Engineer: Which surface of the target, a DUF4442 domain-containing protein, does this 72-residue minibinder cover?

The target sequence is MSTPLLSLYHRLQRWPAGTWLFSRAVCFKAPYFASIAPRITRLEHGRCEGTLADRRRVRNHIGTVHAIAMCNLAELTAGLMVDASLPKGMRWIPKGMQVQYLAKARGTLQAVALPAQPIVAAAEGYALPVTVSVRDRAGTEVFSAVIDMWMSPAK

The starting binder is DSKEHEKKLKAMIKEAEEVIKEMFKMFEEENNLSKDELKKFEKDRNAFLKEAKKKLKKAHKKMKKAEEKKKQ

Analyst: Its two helices lie across a largely hydrophobic patch of target helices and their connecting loop, with arginine and lysine alongside. All structures and binding outcomes here are predictions from a modelled interface, not measurements. Each variant is compared with the parent sequence, the best binder so far.

Engineer: Is leucine in place of Phe24, with alanine in place of Leu56, a favourable change to the binder?

Analyst: No, it is predicted to be very unfavourable. In the parent, Phe24 on helix 1 rests against target Phe28, and Leu56 on helix 2 against target Leu21. The variant cannot be placed reliably. Lost hydrophobic packing is plausible, but either replacement could be responsible.

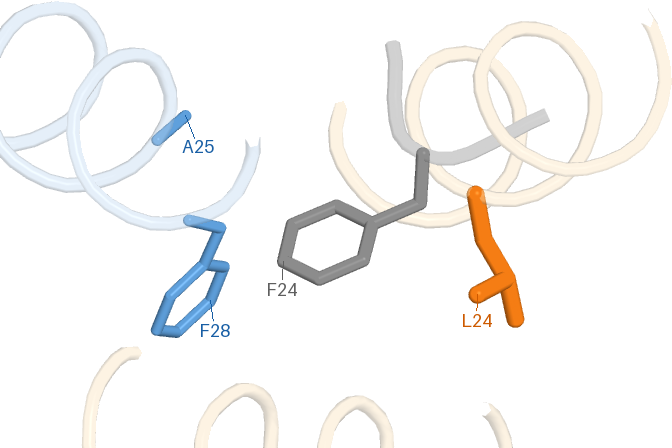
Leucine in place of Phe24 near target Ala25 and Phe28, with the old side chain gray, the new one orange and target residues blue. In every panel, a dashed line is a polar contact in that particular model; the text counts only contacts that most of the models share.

Engineer: Tell me if glutamine in place of Glu22, with leucine in place of Asn31, compromises binding.

Analyst: It doesn't; predicted binding strengthens, and both are kept. Position 22 still touches target Leu8 and trades its salt bridge with target Arg11 for a hydrogen bond. Position 31 only grazes target Lys29 either way. These contacts leave the gain unexplained.

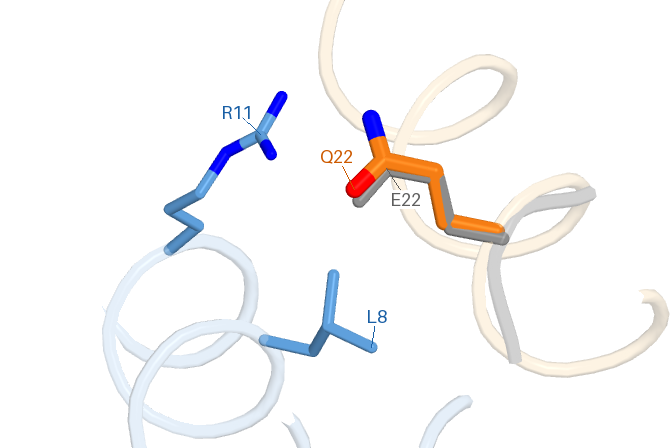
Glutamine in place of Glu22, with target Leu8 and Arg11.

Engineer: With tyrosine in place of Met12, serine in place of Glu15 and valine in place of Phe48, is this a worse binder?

Analyst: Yes, it is predicted to bind far worse. The parent's Met12 covers target Trp15 and Pro16, its Glu15 meets target Arg11 and Trp15, and its Phe48 lies on target Arg24 and Ala25. No dependable pose emerges to show which change matters.

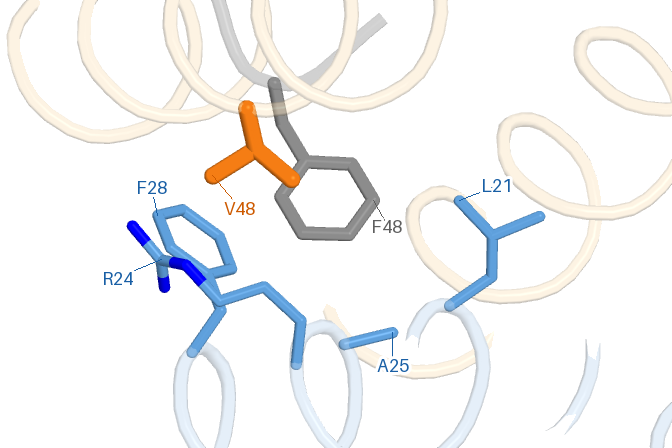
Valine in place of Phe48, with target Leu21, Arg24, Ala25 and Phe28.

Engineer: Describe how the variant with phenylalanine in place of Met26 and tyrosine in place of Met63 binds.

Analyst: More weakly than the parent sequence, as modelled. Position 26 keeps target Pro4 but loses target Leu5, while position 63 leaves target Pro16 and finds no steady partner. Rigid rings may fit less readily than flexible methionine at one or both sites.

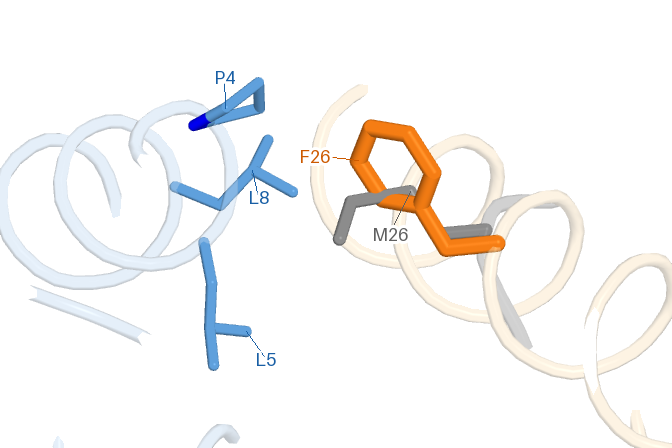
Phenylalanine in place of Met26, with target Pro4, Leu5 and Leu8.

Engineer: Imagine valine in place of Glu15 and tyrosine in place of Lys55. How would affinity compare?

Analyst: Expected affinity is lower. Valine still touches target Trp15 but cannot form the salt bridge to target Arg11. Tyrosine keeps lysine's contacts with target Ala17 and Trp20, while binder Ala59 and Met63 lose target Pro16. Either loss could contribute.

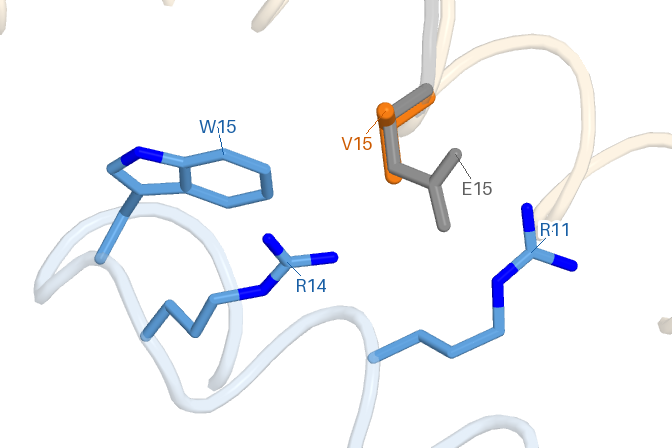
Valine in place of Glu15, with target Arg11, Arg14 and Trp15.

Engineer: Is asparagine in place of Ala52 favourable for binding?

Analyst: No, the prediction is unfavourable. Alanine on helix 2 touches target Leu21, and asparagine also reaches target Trp20. Binder Ile20 and Phe48 gain target Leu21, but binder Lys55 leaves target Ala17 and approaches target Arg24. That pairing of positive charges, or a polar amide among hydrophobic neighbours, may outweigh the added packing.

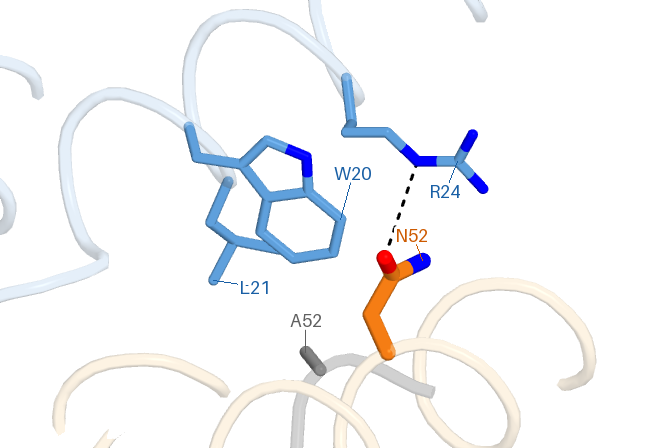
Asparagine in place of Ala52, with target Trp20, Leu21 and Arg24.

Engineer: Tell me if isoleucine in place of Met12, with tyrosine in place of Ala16, compromises binding.

Analyst: Yes, computed binding is compromised. Isoleucine holds target Trp15 but loses target Pro16. Where alanine merely brushes target Leu12, tyrosine contacts target Leu12, Trp15, Gly18 and Leu21, hydrogen-bonding to the backbone of the first two. The lost proline contact or the ring's bulk may cost more than those additions return.

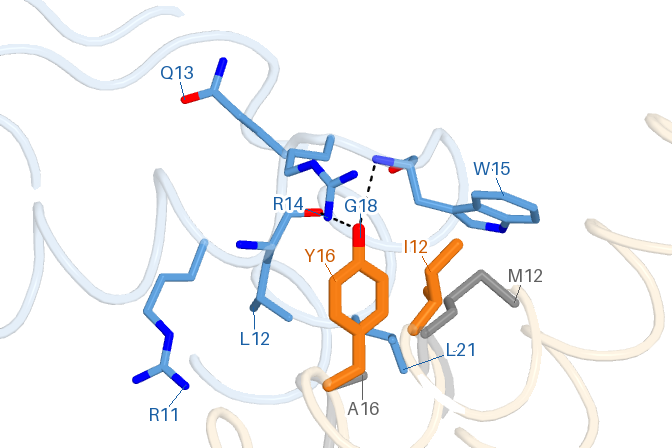
Tyrosine in place of Ala16 and isoleucine in place of Met12, with target residues including Leu12, Trp15, Gly18 and Leu21.

Engineer: With glutamine in place of Glu15 and glutamate in place of Ala16, is this a worse binder?

Analyst: Yes, far worse in the prediction, with no trustworthy placement. The parent's Glu15 pairs with target Arg11 and touches target Trp15, and its Ala16 sits by target Leu12. Removing the paired charge or adding one beside leucine could each be harmful.

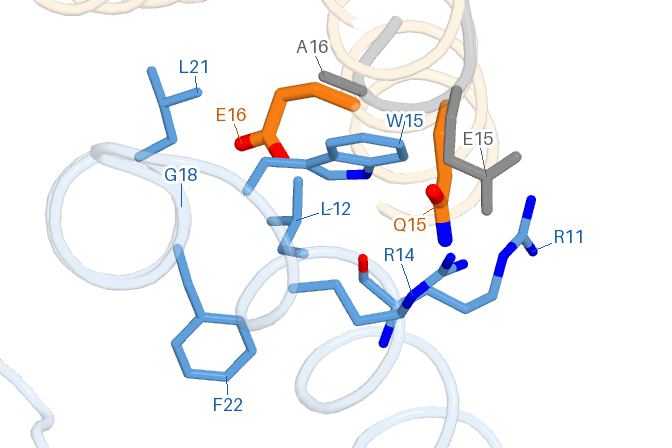
Glutamine in place of Glu15 and glutamate in place of Ala16, laid onto the parent's pose near target Arg11, Leu12 and Trp15.

Engineer: Describe binding with methionine in place of Val19 and valine in place of Phe41.

Analyst: It is modelled as far weaker. The parent's Val19 nestles among target Leu8, Arg11 and Leu12, and its Phe41 meets target Phe28. The variant's position is uncertain, so crowding at 19 or lost support at 41 is only conjecture.

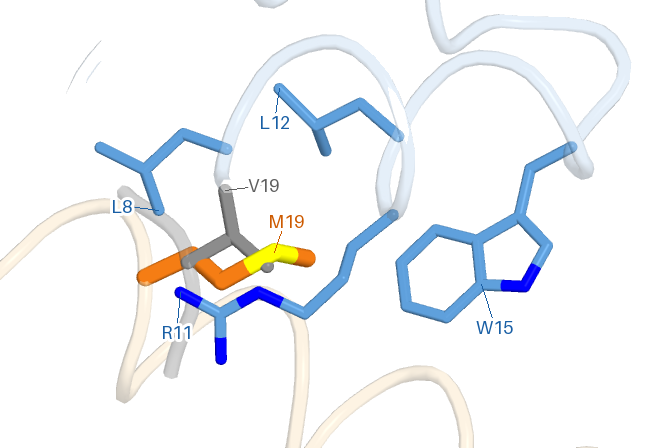
Methionine in place of Val19, with target Leu8, Arg11, Leu12 and Trp15.

Engineer: Imagine tryptophan in place of His5 and aspartate in place of Glu18. How would affinity compare?

Analyst: Predicted affinity is roughly unchanged, and the parent sequence stays. Neither residue at position 5 engages the target consistently, and aspartate, though shorter, preserves the salt bridge with target Arg11.

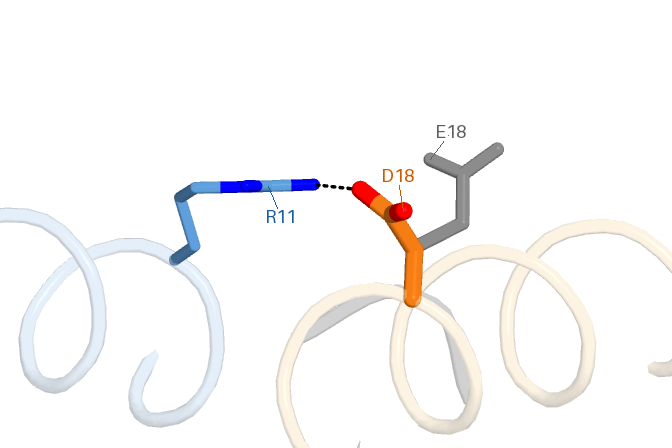
Aspartate in place of Glu18, with target Arg11.

Engineer: Is serine in place of Ala16 a favourable change?

Analyst: Yes, it is predicted to be favourable, and it carries forward. Alanine skims target Leu12, while serine skims target Trp15 too. Such light contacts explain little, although a small side chain may suit this spot, since the variants containing tyrosine or glutamate here lose ground.

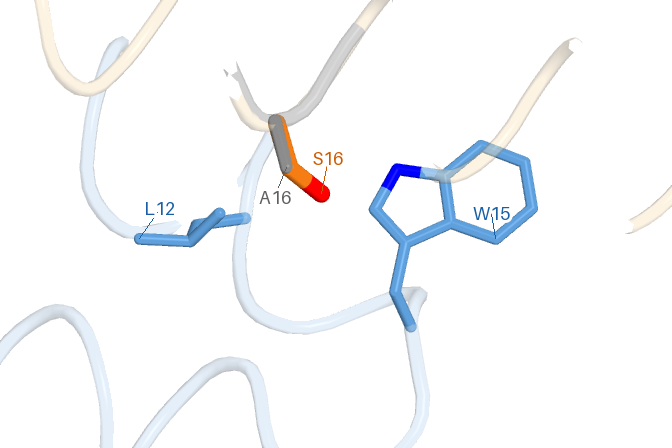
Serine in place of Ala16, with target Leu12 and Trp15.

Engineer: Tell me if leucine in place of Phe24, by itself, compromises binding.

Analyst: Yes, modelled binding is compromised. Leucine still meets target Phe28, and binder Ile20, Phe27 and Phe48 gain target Leu21, Val26 and Phe28, respectively. However, binder Glu18 loses its salt bridge to target Arg11, and binder Ala52 loses target Leu21. The aromatic ring may seat the helices better.

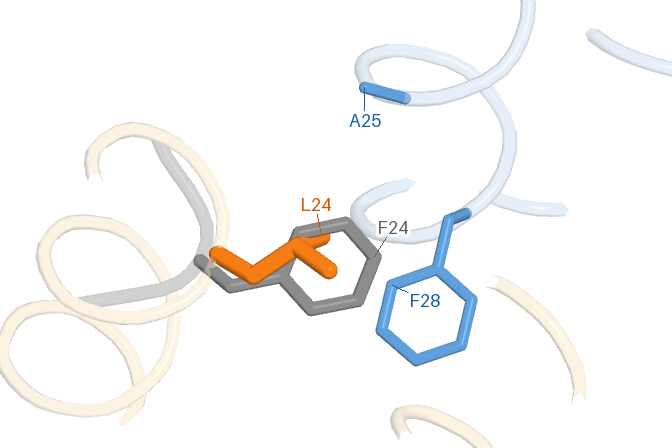
Leucine in place of Phe24, with target Ala25 and Phe28.

Engineer: With methionine in place of Phe41, glutamine in place of Leu56 and valine in place of Met63, is this a worse binder?

Analyst: Yes, it is expected to bind far worse. In the parent, these helix 2 residues contact target Phe28, Leu21 and Pro16, respectively. The variant has no reliable bound arrangement, and this comparison cannot separate the replacements.

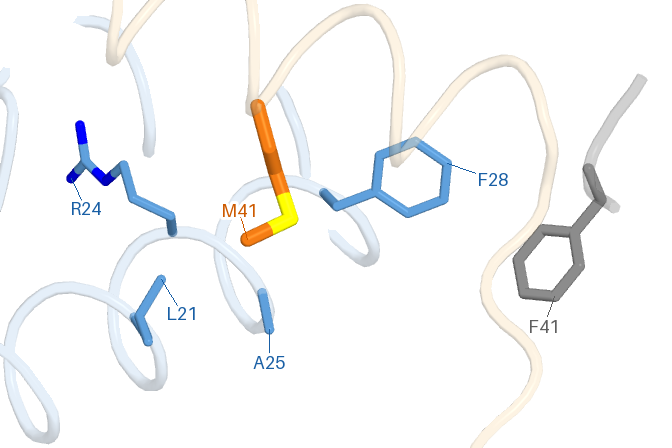
Methionine in place of Phe41, laid onto the parent's pose, with target Leu21, Arg24, Ala25 and Phe28.

Engineer: Describe binding with leucine in place of Met23 and glutamine in place of Glu30.

Analyst: Computed binding is about the same, so neither is kept. Leucine retains target Leu8 and Phe22 but loses target Ala25. Glutamine exchanges the salt bridge to target Lys29 for a hydrogen bond and packing, and binder Met26 gains target Pro4. These shifts may balance.

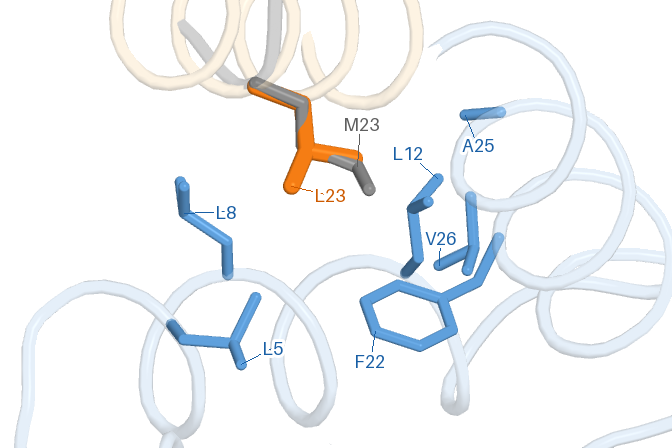
Leucine in place of Met23, with target residues including Leu8, Phe22 and Ala25.

Engineer: Imagine only leucine in place of Met23. How would affinity compare?

Analyst: Expected affinity is comparable, and the parent sequence stands. Target Leu8 and Phe22 again stay covered while target Ala25 drops away, suggesting that either hydrophobic side chain suffices.

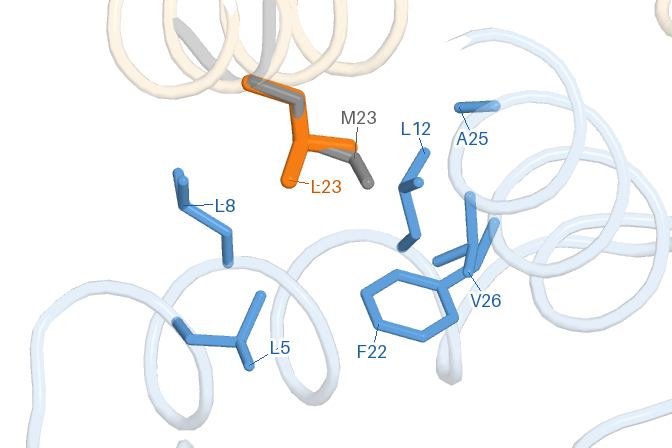
Leucine in place of Met23, with target Leu5, Leu8, Leu12, Phe22, Ala25 and Val26.

Engineer: Are aspartate in place of Glu18, methionine in place of Phe41 and valine in place of Met63 favourable together?

Analyst: Yes, the prediction is favourable, and all three are kept. Aspartate maintains the bridge to target Arg11, valine the contact with target Pro16, while methionine only brushes target Phe28, where phenylalanine packs. Binder Met23 and Phe27 gain target Val26, and the latter also target Phe28. Binder Gln22 loses its hydrogen bond to target Arg11, and binder Ala52 loses target Leu21. Closer helix 1 packing may explain the gain, but no single replacement can take credit.

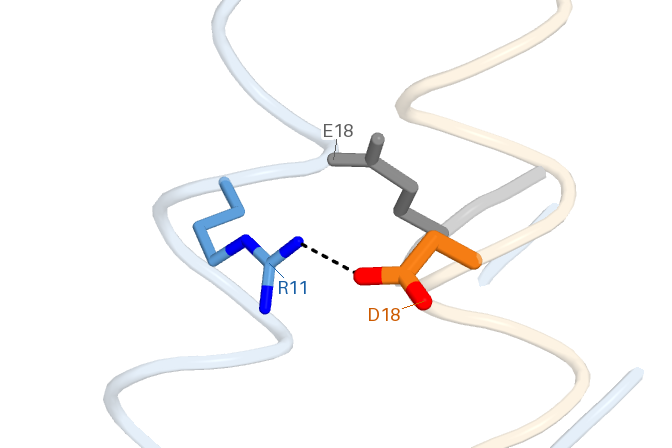
Aspartate in place of Glu18, with target Arg11.

Engineer: Tell me if glutamine in place of Leu56, by itself, compromises binding.

Analyst: Yes, predicted binding is severely compromised, so leucine stays. It lies against target Leu21, whereas the glutamine variant finds no convincing pose. This site probably needs hydrophobic bulk, which also fits the earlier large losses in variants containing alanine or glutamine here.

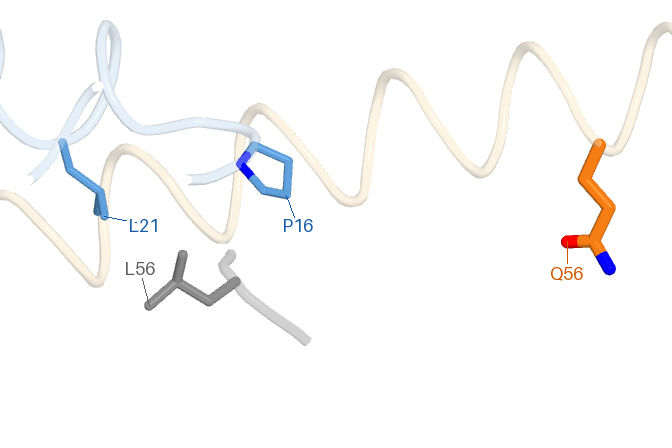
Glutamine in place of Leu56, laid onto the parent's pose, with target Pro16 and Leu21.

Engineer: Which design comes out best overall?

Analyst: The best sequence is DSKEHEKKLKAMIKESEDVIKQMFKMFEEELNLSKDELKKMEKDRNAFLKEAKKKLKKAHKKVKKAEEKKKQ

It differs from the start by carrying Ser16, Asp18, Gln22, Leu31, Met41 and Val63. Its predicted binding is far better, and its interface is modelled with confidence.

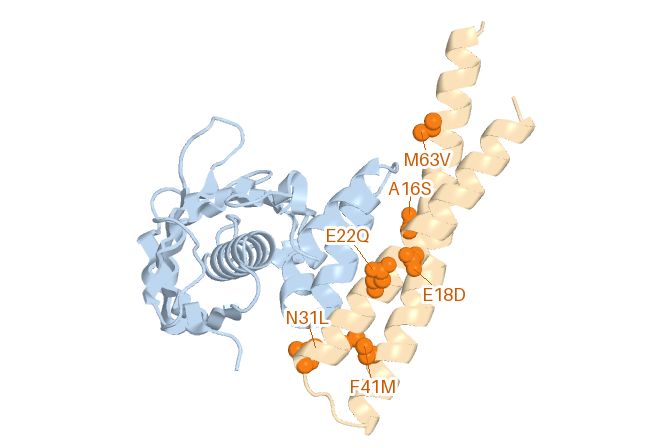
The final complex, with the target pale blue, the binder pale orange and side chains that differ from the start as orange spheres.

Engineer: What does this target want from a binder?

Analyst: The predictions favour a hydrophobic face with polar edges. Single replacements support leucine at binder position 56 against target Leu21, phenylalanine at 24 against target Phe28, serine at 16 and alanine over asparagine at 52. Binder Val19, Met23, Phe27 and Phe48 cover the target helices, with leucine tolerated at 23, while binder Met12, Ala59 and Val63 cover the loop at target Pro16. Acidic residues at 15 and 18 pair with target Arg11, and either glutamate or glutamine at 30 suits target Lys29.

The predictions argue most clearly against glutamine at 56. They also disfavour bulky or charged residues at 16, losing the charge at 15, enlarging 19, shrinking 48 and rings at 26 or 63, though that evidence comes only from combined replacements.